Mutating a minibinder against a phage envelope protein

The target is a phage envelope protein, possibly a single domain of it.

Target sequence: MFTIEQIHQAFTKVKSGADFPQFVQDLKGIGVIFYDNFVSDGRTKYYGSNGFSLNAESKYPEMQVNDISSSDSLKHAISIHQQGQTDYPTFCKQAADAGVEKWRTHMIEMTVTYLDKKGEKLTVEPIPMP

Starting binder sequence: SRLKFSRERAEAPGFDSSQMLYIINAELDEVPIDELEGTDEELGLYERSLRFARVMHDANPTPTTTAILERVEAYYRRVLELRQ

Backbone model:
């Protein structure tokens, strides 16, 4: 199965946000099926076949994720972040306030899906092919 | 090249996230359009950025995704002009 070193190697090839589709294909090539980014502490969990998974370390102190989710609040947070009004830590705080537990990047579906604590989809973003 | 700051941004915590349109838009802020050189590297970058921005706009045609698409289009067209 894949290793943290292989995942880090794939990251070394990313030079721009526009390289994300190729990064997704590179992870697929090493056996990653999807990965989750958890809003509460910024950790990433990578999933492969046969129940294999790998955790990367948390990236920041734990924050509370709202038990009540709002797709409209999340979409607003995404929009102002895309405009450059917020940095990544601020976006993560706003996502937590909107009830996002995690967002899932799926190598097969080619989507990013934002999920609440109940597993409900708040919004889905496509990933273009490279 | 003028794209080195984008590599540093991609390696920072948080750039393995799904927020790639934010990253693309922020990258445009870091490289003024009048400083483009028309290199093969710039052409490839803005072709990929344009493809991404079009998919995101087609999926969610908001003022934000439209404005980002228009910015990337302008960069791509400038690179093409420099290569003529």
């Amino acid at each position: 199965m894949f290793t943290i070193e292989q995942i880090h190697q794939a990251f070394t090839k990313v030079k721009s946000g526009a390289d994300f589709p190729q990064f997704v294909q590179d992870l697929k090539g090493i056996g990653v099926i999807f990965y989750d980014n958890f809003v509460s502490d910024g950790r990433t969990k990578y999933y492969g076949s046969n129940g294999f998974s790998l955790n990367a370390e948390s990236k920041y102190p734990e924050m509370q994720v709202n038990d009540i989710s709002s797709s409209d609040s999340l979409k607003h947070a995404i929009s102002i972040h895309q405009q450059g009004q917020t940095d990544y830590p601020t976006f993560c705080k706003q996502a937590a306030d909107a009830g996002v537990e995690k967002w899932r990047t799926h190598m097969i579906e080619m989507t990013v899906t934002y999920l609440d604590k109940k597993g409900e989809k708040l919004t889905v973003e496509p990933i273009p092919m490279p | 090249s003028r794209l080195k700051f984008s590599r540093e941004r991609a390696e920072a915590p948080g750039f393995d996230s799904s927020q790639m349109l934010y990253i693309i838009n922020a990258e445009l802020d870091e490289v003024p359009i009048d400083e483009l050189e028309g290199t093969d590297e710039e052409l490839g970058l803005y072709e990929r950025s344009l493809r991404f921005a079009r998919v995101m706009h087609d999926a969610n045609p908001t003022p934000t995704t439209t404005a980002i698409l228009e910015r990337v289009e302008a960069y791509y067209r400038r690179v093409l002009e420099l290569r003529q």

All structures and outcomes here are computed predictions, and no affinity has been measured.

Step 1. The starting binder is the reference, and the mutations are S to A at position 6 and R to E at position 7. Binder S6, in a loop, has no steady contact, while R7 in helix 1 grazes target V14 and K15. For this pair, the model expects binding to fall sharply. The variant has no reliable placement on the target. Reversing a charge near target K15 might seem favorable, and the sparse original contacts do not explain the loss. The reference stays.

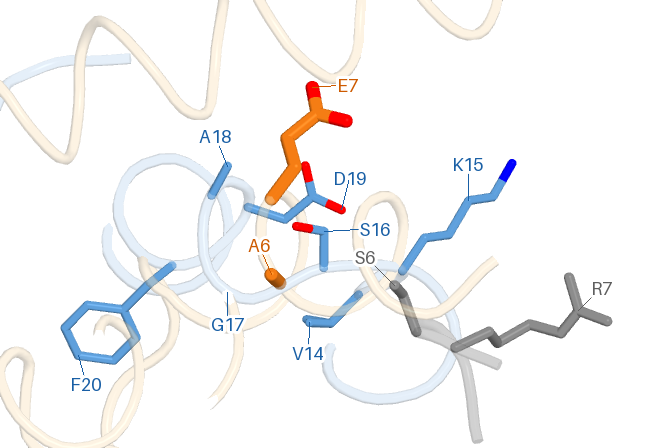
Binder mutations S to A at position 6 and R to E at position 7, overlaid on the reference pose near target V14, K15 and S16, with old side chains gray, new ones orange and target residues blue. The close-ups each come from a single predicted structure, whose polar contacts are dashed; the description keeps to bonds found in a majority of the models.

Step 2. The mutation is V to R at position 55, in helix 3, where the valine packs against target P126 and P128. This leaves a much weaker predicted binder, with no trustworthy pose. The proline rings offer a nonpolar surface that probably suits a compact hydrocarbon better than a long, charged side chain. The valine stays.

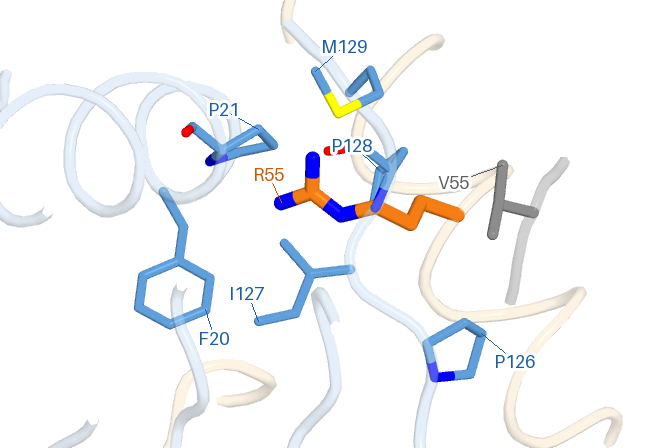
Binder V to R at position 55, overlaid on the reference pose near target P126 and P128.

Step 3. The mutations are E to L at position 27 and L to Q at position 45. Binder E27, in helix 2, packs against target S16 and hydrogen-bonds to it and to the G17 backbone. Binder L45, in helix 3, only brushes target S16 and A18. If both are made, the binder is predicted to bind worse. L27 just reaches target S16, Q45 has no steady contact, and binder I24 leaves target G17. New contacts from binder G14 to target Y88 and from binder F15 to target F20 and F23 do not compensate. The lost glutamate hydrogen bonds are a plausible cause, though position 45 may contribute. Neither mutation is kept.

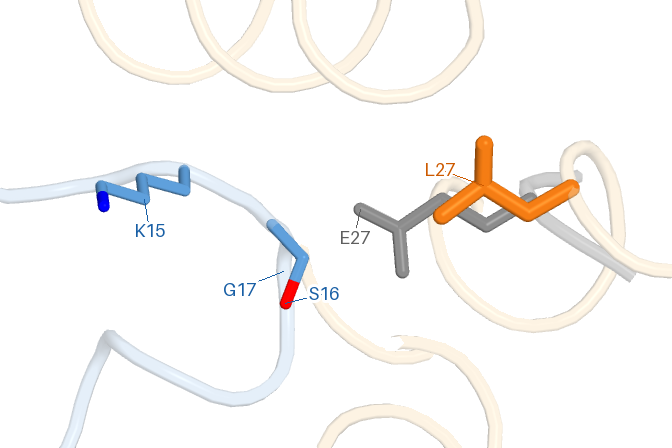
Binder E to L at position 27, with target K15, S16 and G17.

Step 4. The mutation is M to E at position 20, in helix 2, where the methionine lies against target G17 and F20. Introduced into the binder, it gives a predicted affinity that is severely compromised. No dependable pose emerges. A carboxylate pressed against a phenyl ring would give up water with little in return, which likely explains the preference for methionine. The reference is unchanged.

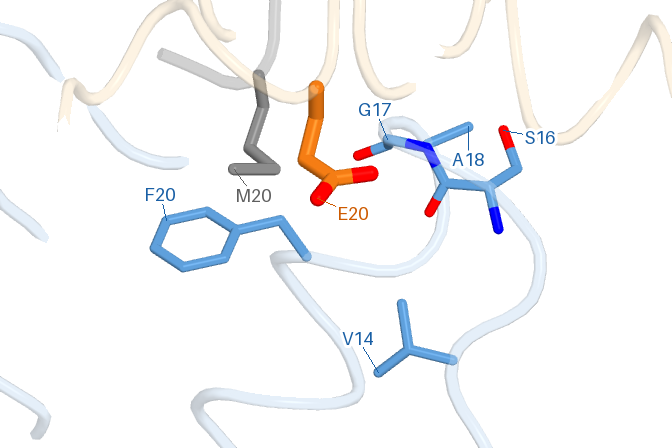
Binder M to E at position 20, overlaid on the reference pose near target G17 and F20.

Step 5. The mutations are S to R at position 17 and I to K at position 68. Binder S17, in helix 2, lightly touches target F20, N37 and W103, and I68 in helix 4 packs against target Q82. The model expects binding to drop steeply, and it cannot place the variant with confidence. Arginine may be too large for the serine's site, or lysine may spoil the isoleucine's packing. The two effects cannot be separated, and both mutations are dropped.

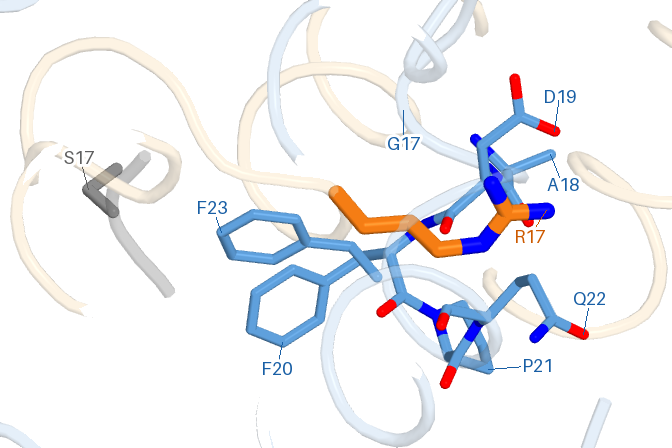
Binder S to R at position 17, overlaid on the reference pose near target G17, F20 and F23.

Step 6. The mutation is S to A at position 18, in helix 2, where the serine makes glancing contact with target W103, V112, Y114 and E125. This leaves a binder predicted to be about as good as the reference. A18 hydrogen-bonds to target E125 through its backbone. The serine hydroxyl apparently adds little in this design, so another small residue can stand in. With no clear gain, the reference stays.

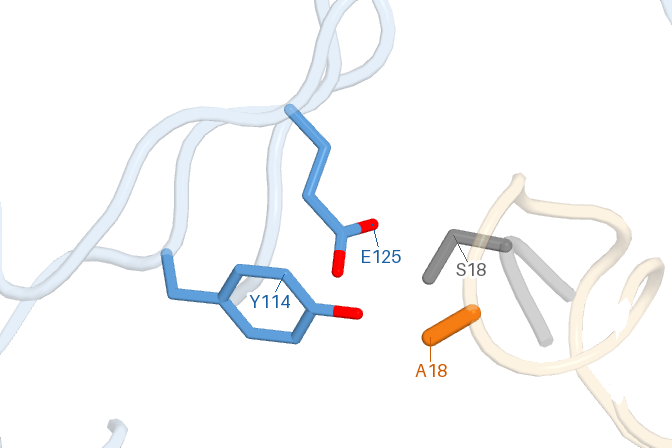
Binder S to A at position 18, with target Y114 and E125 and the reference overlaid on the variant's pose.

Step 7. The mutation is E to V at position 27, replacing the glutamate that hydrogen-bonds to target S16 and the G17 backbone. If it is made, the binder is expected to bind far worse. The model finds no convincing pose. Like leucine in step 3, valine cannot make those bonds, and its branching is also less favorable in a helix. This single mutation supports the idea that the target loop wants a polar partner here. The glutamate stays.

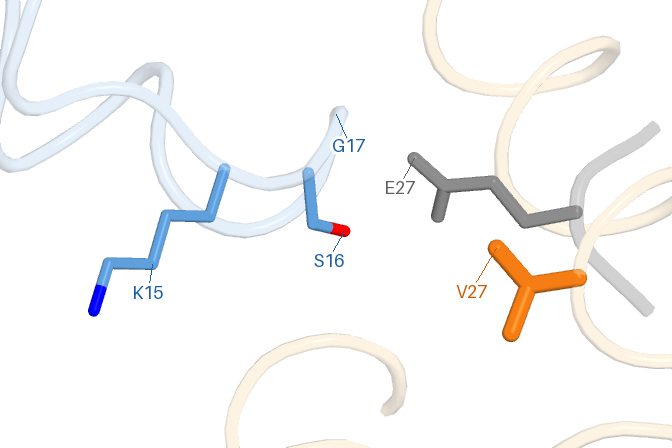
Binder E to V at position 27, overlaid on the reference pose near target K15, S16 and G17.

Step 8. The mutations, both in helix 2, are S to W at position 17 and I to Y at position 24. Binder S17 grazes target F20, N37 and W103, while I24 packs against target G17 and A18. Together they give a predicted affinity that is greatly reduced, and the pose becomes uncertain. Either large ring could hold the helix away from a surface it otherwise approaches closely. Neither is carried forward.

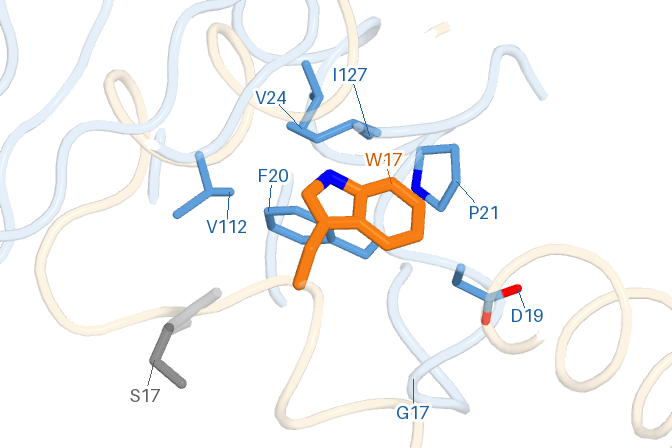
Binder S to W at position 17, overlaid on the reference pose near target F20, V112 and I127.

Step 9. The mutations are Q to F at position 19 and S to I at position 49. Binder Q19, in helix 2, packs against target H81 and F91, and S49 in helix 3 skims target A18. For these, the model expects binding to fall. F19 keeps target H81 and trades F91 for Y88, while I49 packs against target A18. Binder E11 also gains contact with target F11, and binder G14 a backbone hydrogen bond to target Y88. These added contacts do not account for the decline. The reference stays.

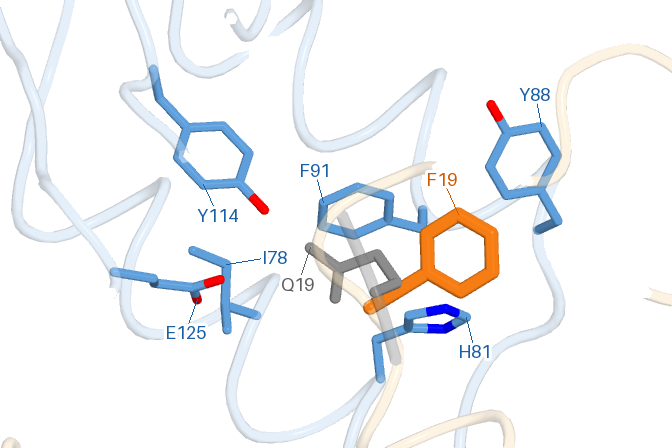
Binder Q to F at position 19, with target H81, Y88 and F91.

Step 10. The mutation is D to S at position 16, in the loop before helix 2, where the aspartate makes only slight contact with target N37. This leaves a much stronger predicted binder. Binder S16 packs against target W103 and V112 and hydrogen-bonds to Y114. Binder S17 gains a backbone hydrogen bond to target E125, while binder M56 loses its packing on that residue. A small, neutral hydroxyl probably fits this largely nonpolar patch, whereas aspartate would be costly to bury and repelled by target E125. This variant becomes the reference.

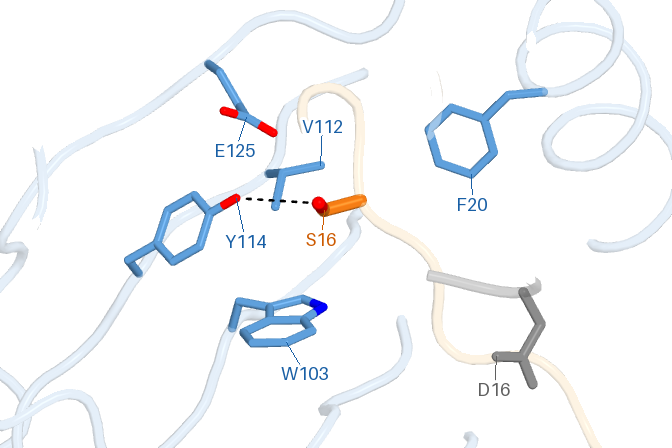
Binder D to S at position 16, with target W103, V112, Y114 and E125 and the earlier binder overlaid on the variant's pose.

Step 11. The mutations are E to L at position 11 and S to P at position 17. Binder E11, in helix 1, brushes target K59. Binder S17 packs against target E125, bonds to it through its own backbone, and also hydrogen-bonds to the target P126 backbone. If both are made, the binder is predicted to bind much worse. L11 has no steady contact, and P17 packs against target F20, V112 and E125 without either hydrogen bond. Binder F5 loses target V14, K15 and S16, although binder L3 picks up K15. Proline lacks both an amide hydrogen and a hydroxyl, which may matter, but position 11 could share responsibility. Both are discarded.

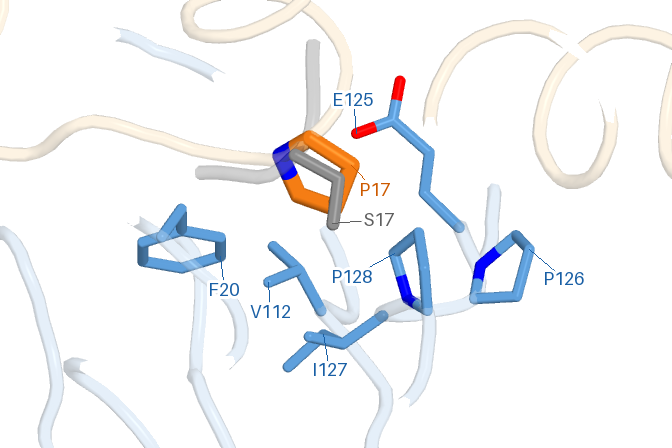
Binder S to P at position 17, with target F20, V112, E125 and P126.

Step 12. The mutations are P to A at position 13 and N to F at position 25. Binder P13, in a loop, has no steady contact, and N25 in helix 2 hydrogen-bonds to the backbone of target Q82. Introduced together, they give a predicted affinity that is lower. A13 packs against target Y88 and F25 against target Q83, but the bond to Q82 is gone. That bond may be worth more than the new packing, though neither mutation is tested alone. The reference is unchanged.

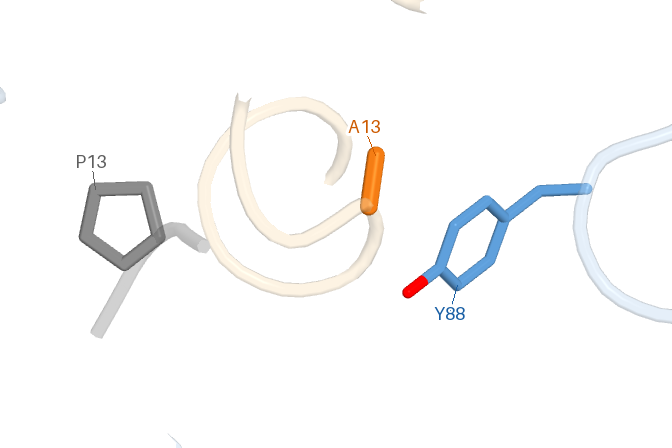
Binder P to A at position 13, with target Y88 and the reference overlaid on the variant's pose.

Step 13. The mutations are P to L at position 13 and E to D at position 37. Both original residues lie in loops and lack steady contact with the target. For this pair, the model expects binding to rise. L13 packs against target Y88, binder E11 gains contact with target H8, and D37 still has no steady partner. Leucine could cover more of the tyrosine ring than alanine does in step 12, making it the likelier contributor, but its effect is not isolated. Both mutations join the serine at position 16 in the new reference.

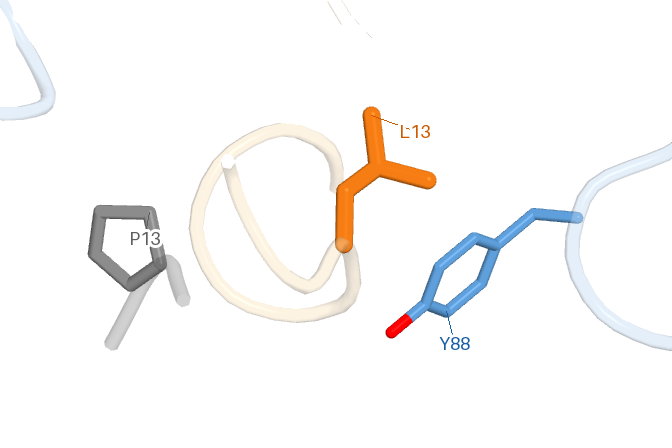
Binder P to L at position 13, with target Y88 and the earlier binder overlaid on the variant's pose.

Step 14. The mutation is S to D at position 16, where the serine packs against target W103 and V112 and hydrogen-bonds to Y114. Restoring the aspartate leaves a far weaker predicted binder. D16 sits elsewhere, packing against target F11 and Y35, with a backbone hydrogen bond to Y35, a hydrogen bond to T44 and a salt bridge to K59. Binder F15 and S17 find new partners, while binder R7 loses target T12 and binder E11 loses target H8 and F11. The charge seems to pull the loop into a less favorable arrangement, despite the salt bridge. The serine stays.

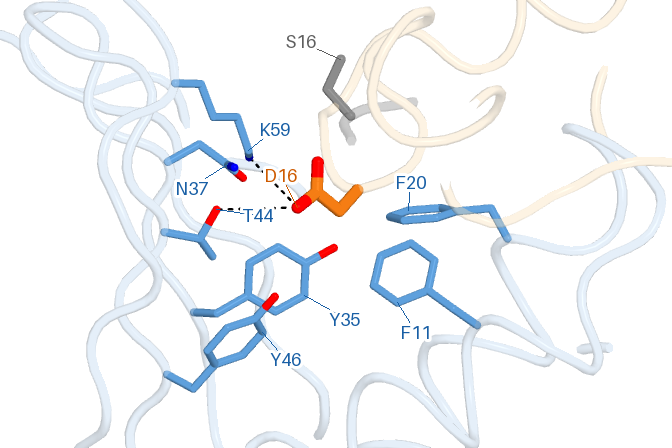
Binder S to D at position 16, with target F11, Y35, T44 and K59 and the reference overlaid on the variant's pose.

Step 15. The mutation is S to V at position 16, again replacing the serine that contacts target W103, V112 and Y114. If it is made, the binder is expected to bind much worse. Binder V16 still packs against W103 and V112 but cannot hydrogen-bond to Y114. The backbone bonds from binder G14 to target Y88 and from binder F15 to target W103 disappear, as does the contact of binder E11 with target H8. Removing the charge is apparently not enough, and the serine's hydroxyl and small size probably both help seat the loop. The reference stays.

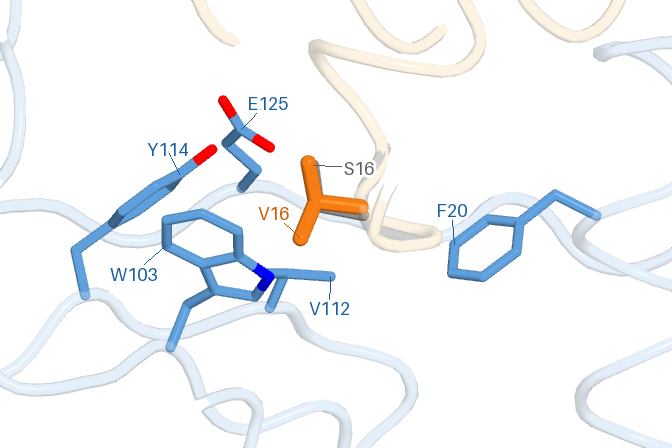
Binder S to V at position 16, with target W103, V112 and Y114.

Step 16. The mutations are A to S at position 12 and S to T at position 17. Binder A12, in helix 1, grazes target K59 and Y88, while S17 hydrogen-bonds to target E125 and the P126 backbone. The pair gives a predicted affinity that is sharply reduced. S12 keeps the same light contacts. T17 bonds to target E125 through both backbone and side chain and packs against F20, E125 and I127, but loses the P126 bond. Binder A10, E11 and F15 lose target F11, H8 and V14, respectively, while binder Q19 gains packing on target H81. Even an extra methyl may crowd position 17, although every substitution there comes with a second mutation. Neither change is kept.

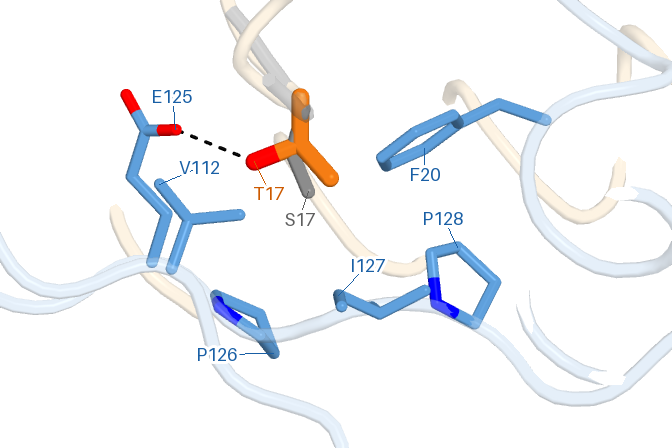
Binder S to T at position 17, with target F20, E125, P126 and I127.

Step 17. The mutation is L to Y at position 21, in helix 2, where the leucine packs against target Q82. The model expects binding to fall steeply. Y21 still packs against Q82, but binder G14 and F15 lose their backbone bonds to target Y88 and W103, and binder E11 leaves target H8. New contacts from binder R7 to target F11 and from the F15 backbone to target T105 do not make up for this. The larger ring may shift the helix and unsettle the loop before it. The leucine stays.

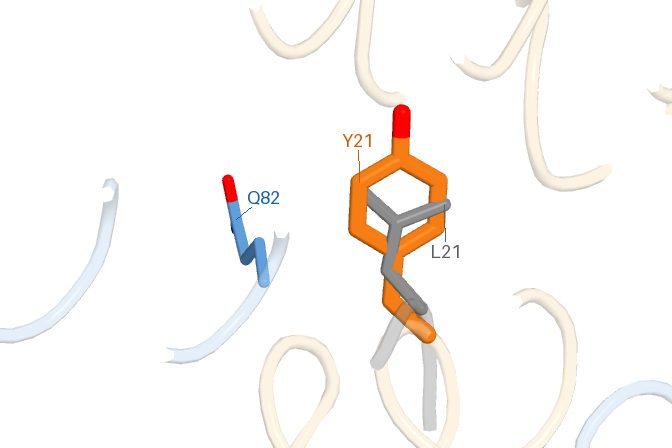
Binder L to Y at position 21, with target Q82.

Step 18. The mutations are G to V at position 14 and Y to Q at position 22. Binder G14, in the loop, makes a backbone hydrogen bond to target Y88, and Y22 in helix 2 packs against target H81 and G84. The two leave a weaker predicted binder. Binder V14 packs against target N37, K59, Y88 and W103 but lacks the backbone bond. Q22 touches target H81 and Q82, and binder E11 loses target H8. The loop may need glycine's flexibility, or H81 may favor an aromatic neighbor. Both mutations are dropped.

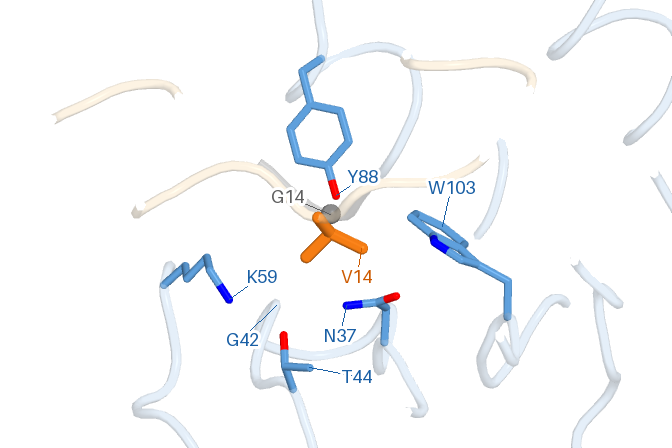
Binder G to V at position 14, with target N37, K59, Y88 and W103.

Step 19. The mutations are S to F at position 18 and V to T at position 55. Binder S18 now hydrogen-bonds to target Q82 and E125, with a backbone bond to E125 as well, and V55 packs against target P126 and P128. If both are made, the binder is predicted to bind far worse. F18 packs against target I78 and E125 and keeps only the backbone bond, while T55 still meets both prolines. Binder G14, S16 and L21 lose contacts with target Y88, W103 and Q82, respectively, though binder Y22 gains target Q82 and M56 gains target P128. Since alanine is tolerated at position 18 in the starting design, bulk may be the problem, but added polarity at position 55 could also cost. The reference stays.

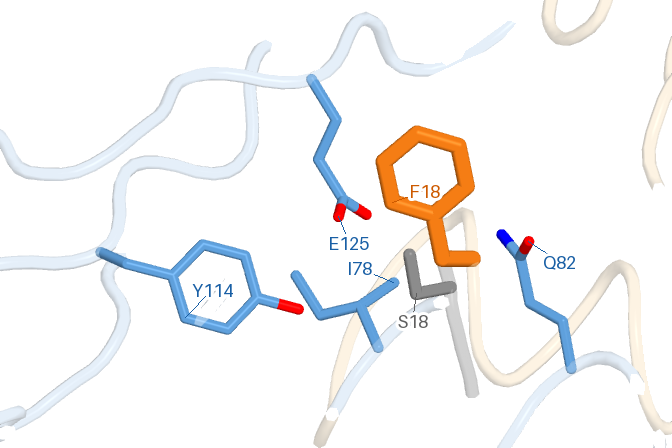
Binder S to F at position 18, with target I78, Q82 and E125.

The best design is the reference from step 13, carrying D to S at position 16, P to L at position 13 and E to D at position 37. It has a confidently modelled interface and is predicted to bind far better than the starting binder.

Final binder sequence: SRLKFSRERAEALGFSSSQMLYIINAELDEVPIDELDGTDEELGLYERSLRFARVMHDANPTPTTTAILERVEAYYRRVLELRQ

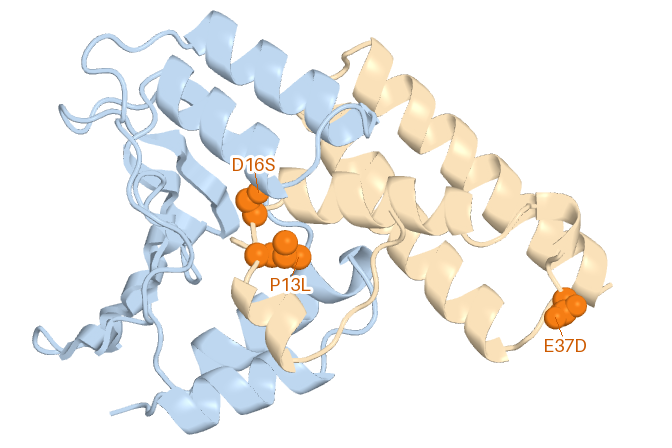
The final complex, with the target pale blue, the binder pale orange and the side chains that differ from the start as orange spheres.

The predictions favor a binder whose loop and helix 2 fit closely against the target. The clearest preference is for serine at binder position 16, small and neutral, packed against target W103 and V112 and bonded to Y114. Before it, binder F15 packs against target F11, V14, F20 and F23, with its backbone bonded to Y35 and W103. With less certainty, the predictions favor leucine at position 13 and glycine at 14 beside target Y88, and small residues at 17 and 18 beside target E125.

Further along the binder, they favor nonpolar side chains of moderate size: M20 against target G17 and F20, L21 against target Q82, and V55 against target P126 and P128. They also favor hydrogen-bonding partners, E27 for target S16 and G17 and probably N25 for the target Q82 backbone. The salt bridge from binder R48 to target D19 and the packing of binder F52 on target P21 and P128 are present at both start and finish, but are untested.

The predictions disfavor charge at binder positions 16, 20 and 55, valine at 16, a nonpolar residue at 27, tyrosine at 21, and probably bulk at 17 and 18. Added contacts are a poor guide on their own, since several weaker predicted binders gain packing while losing the hydrogen bonds that seem to hold the loop in place.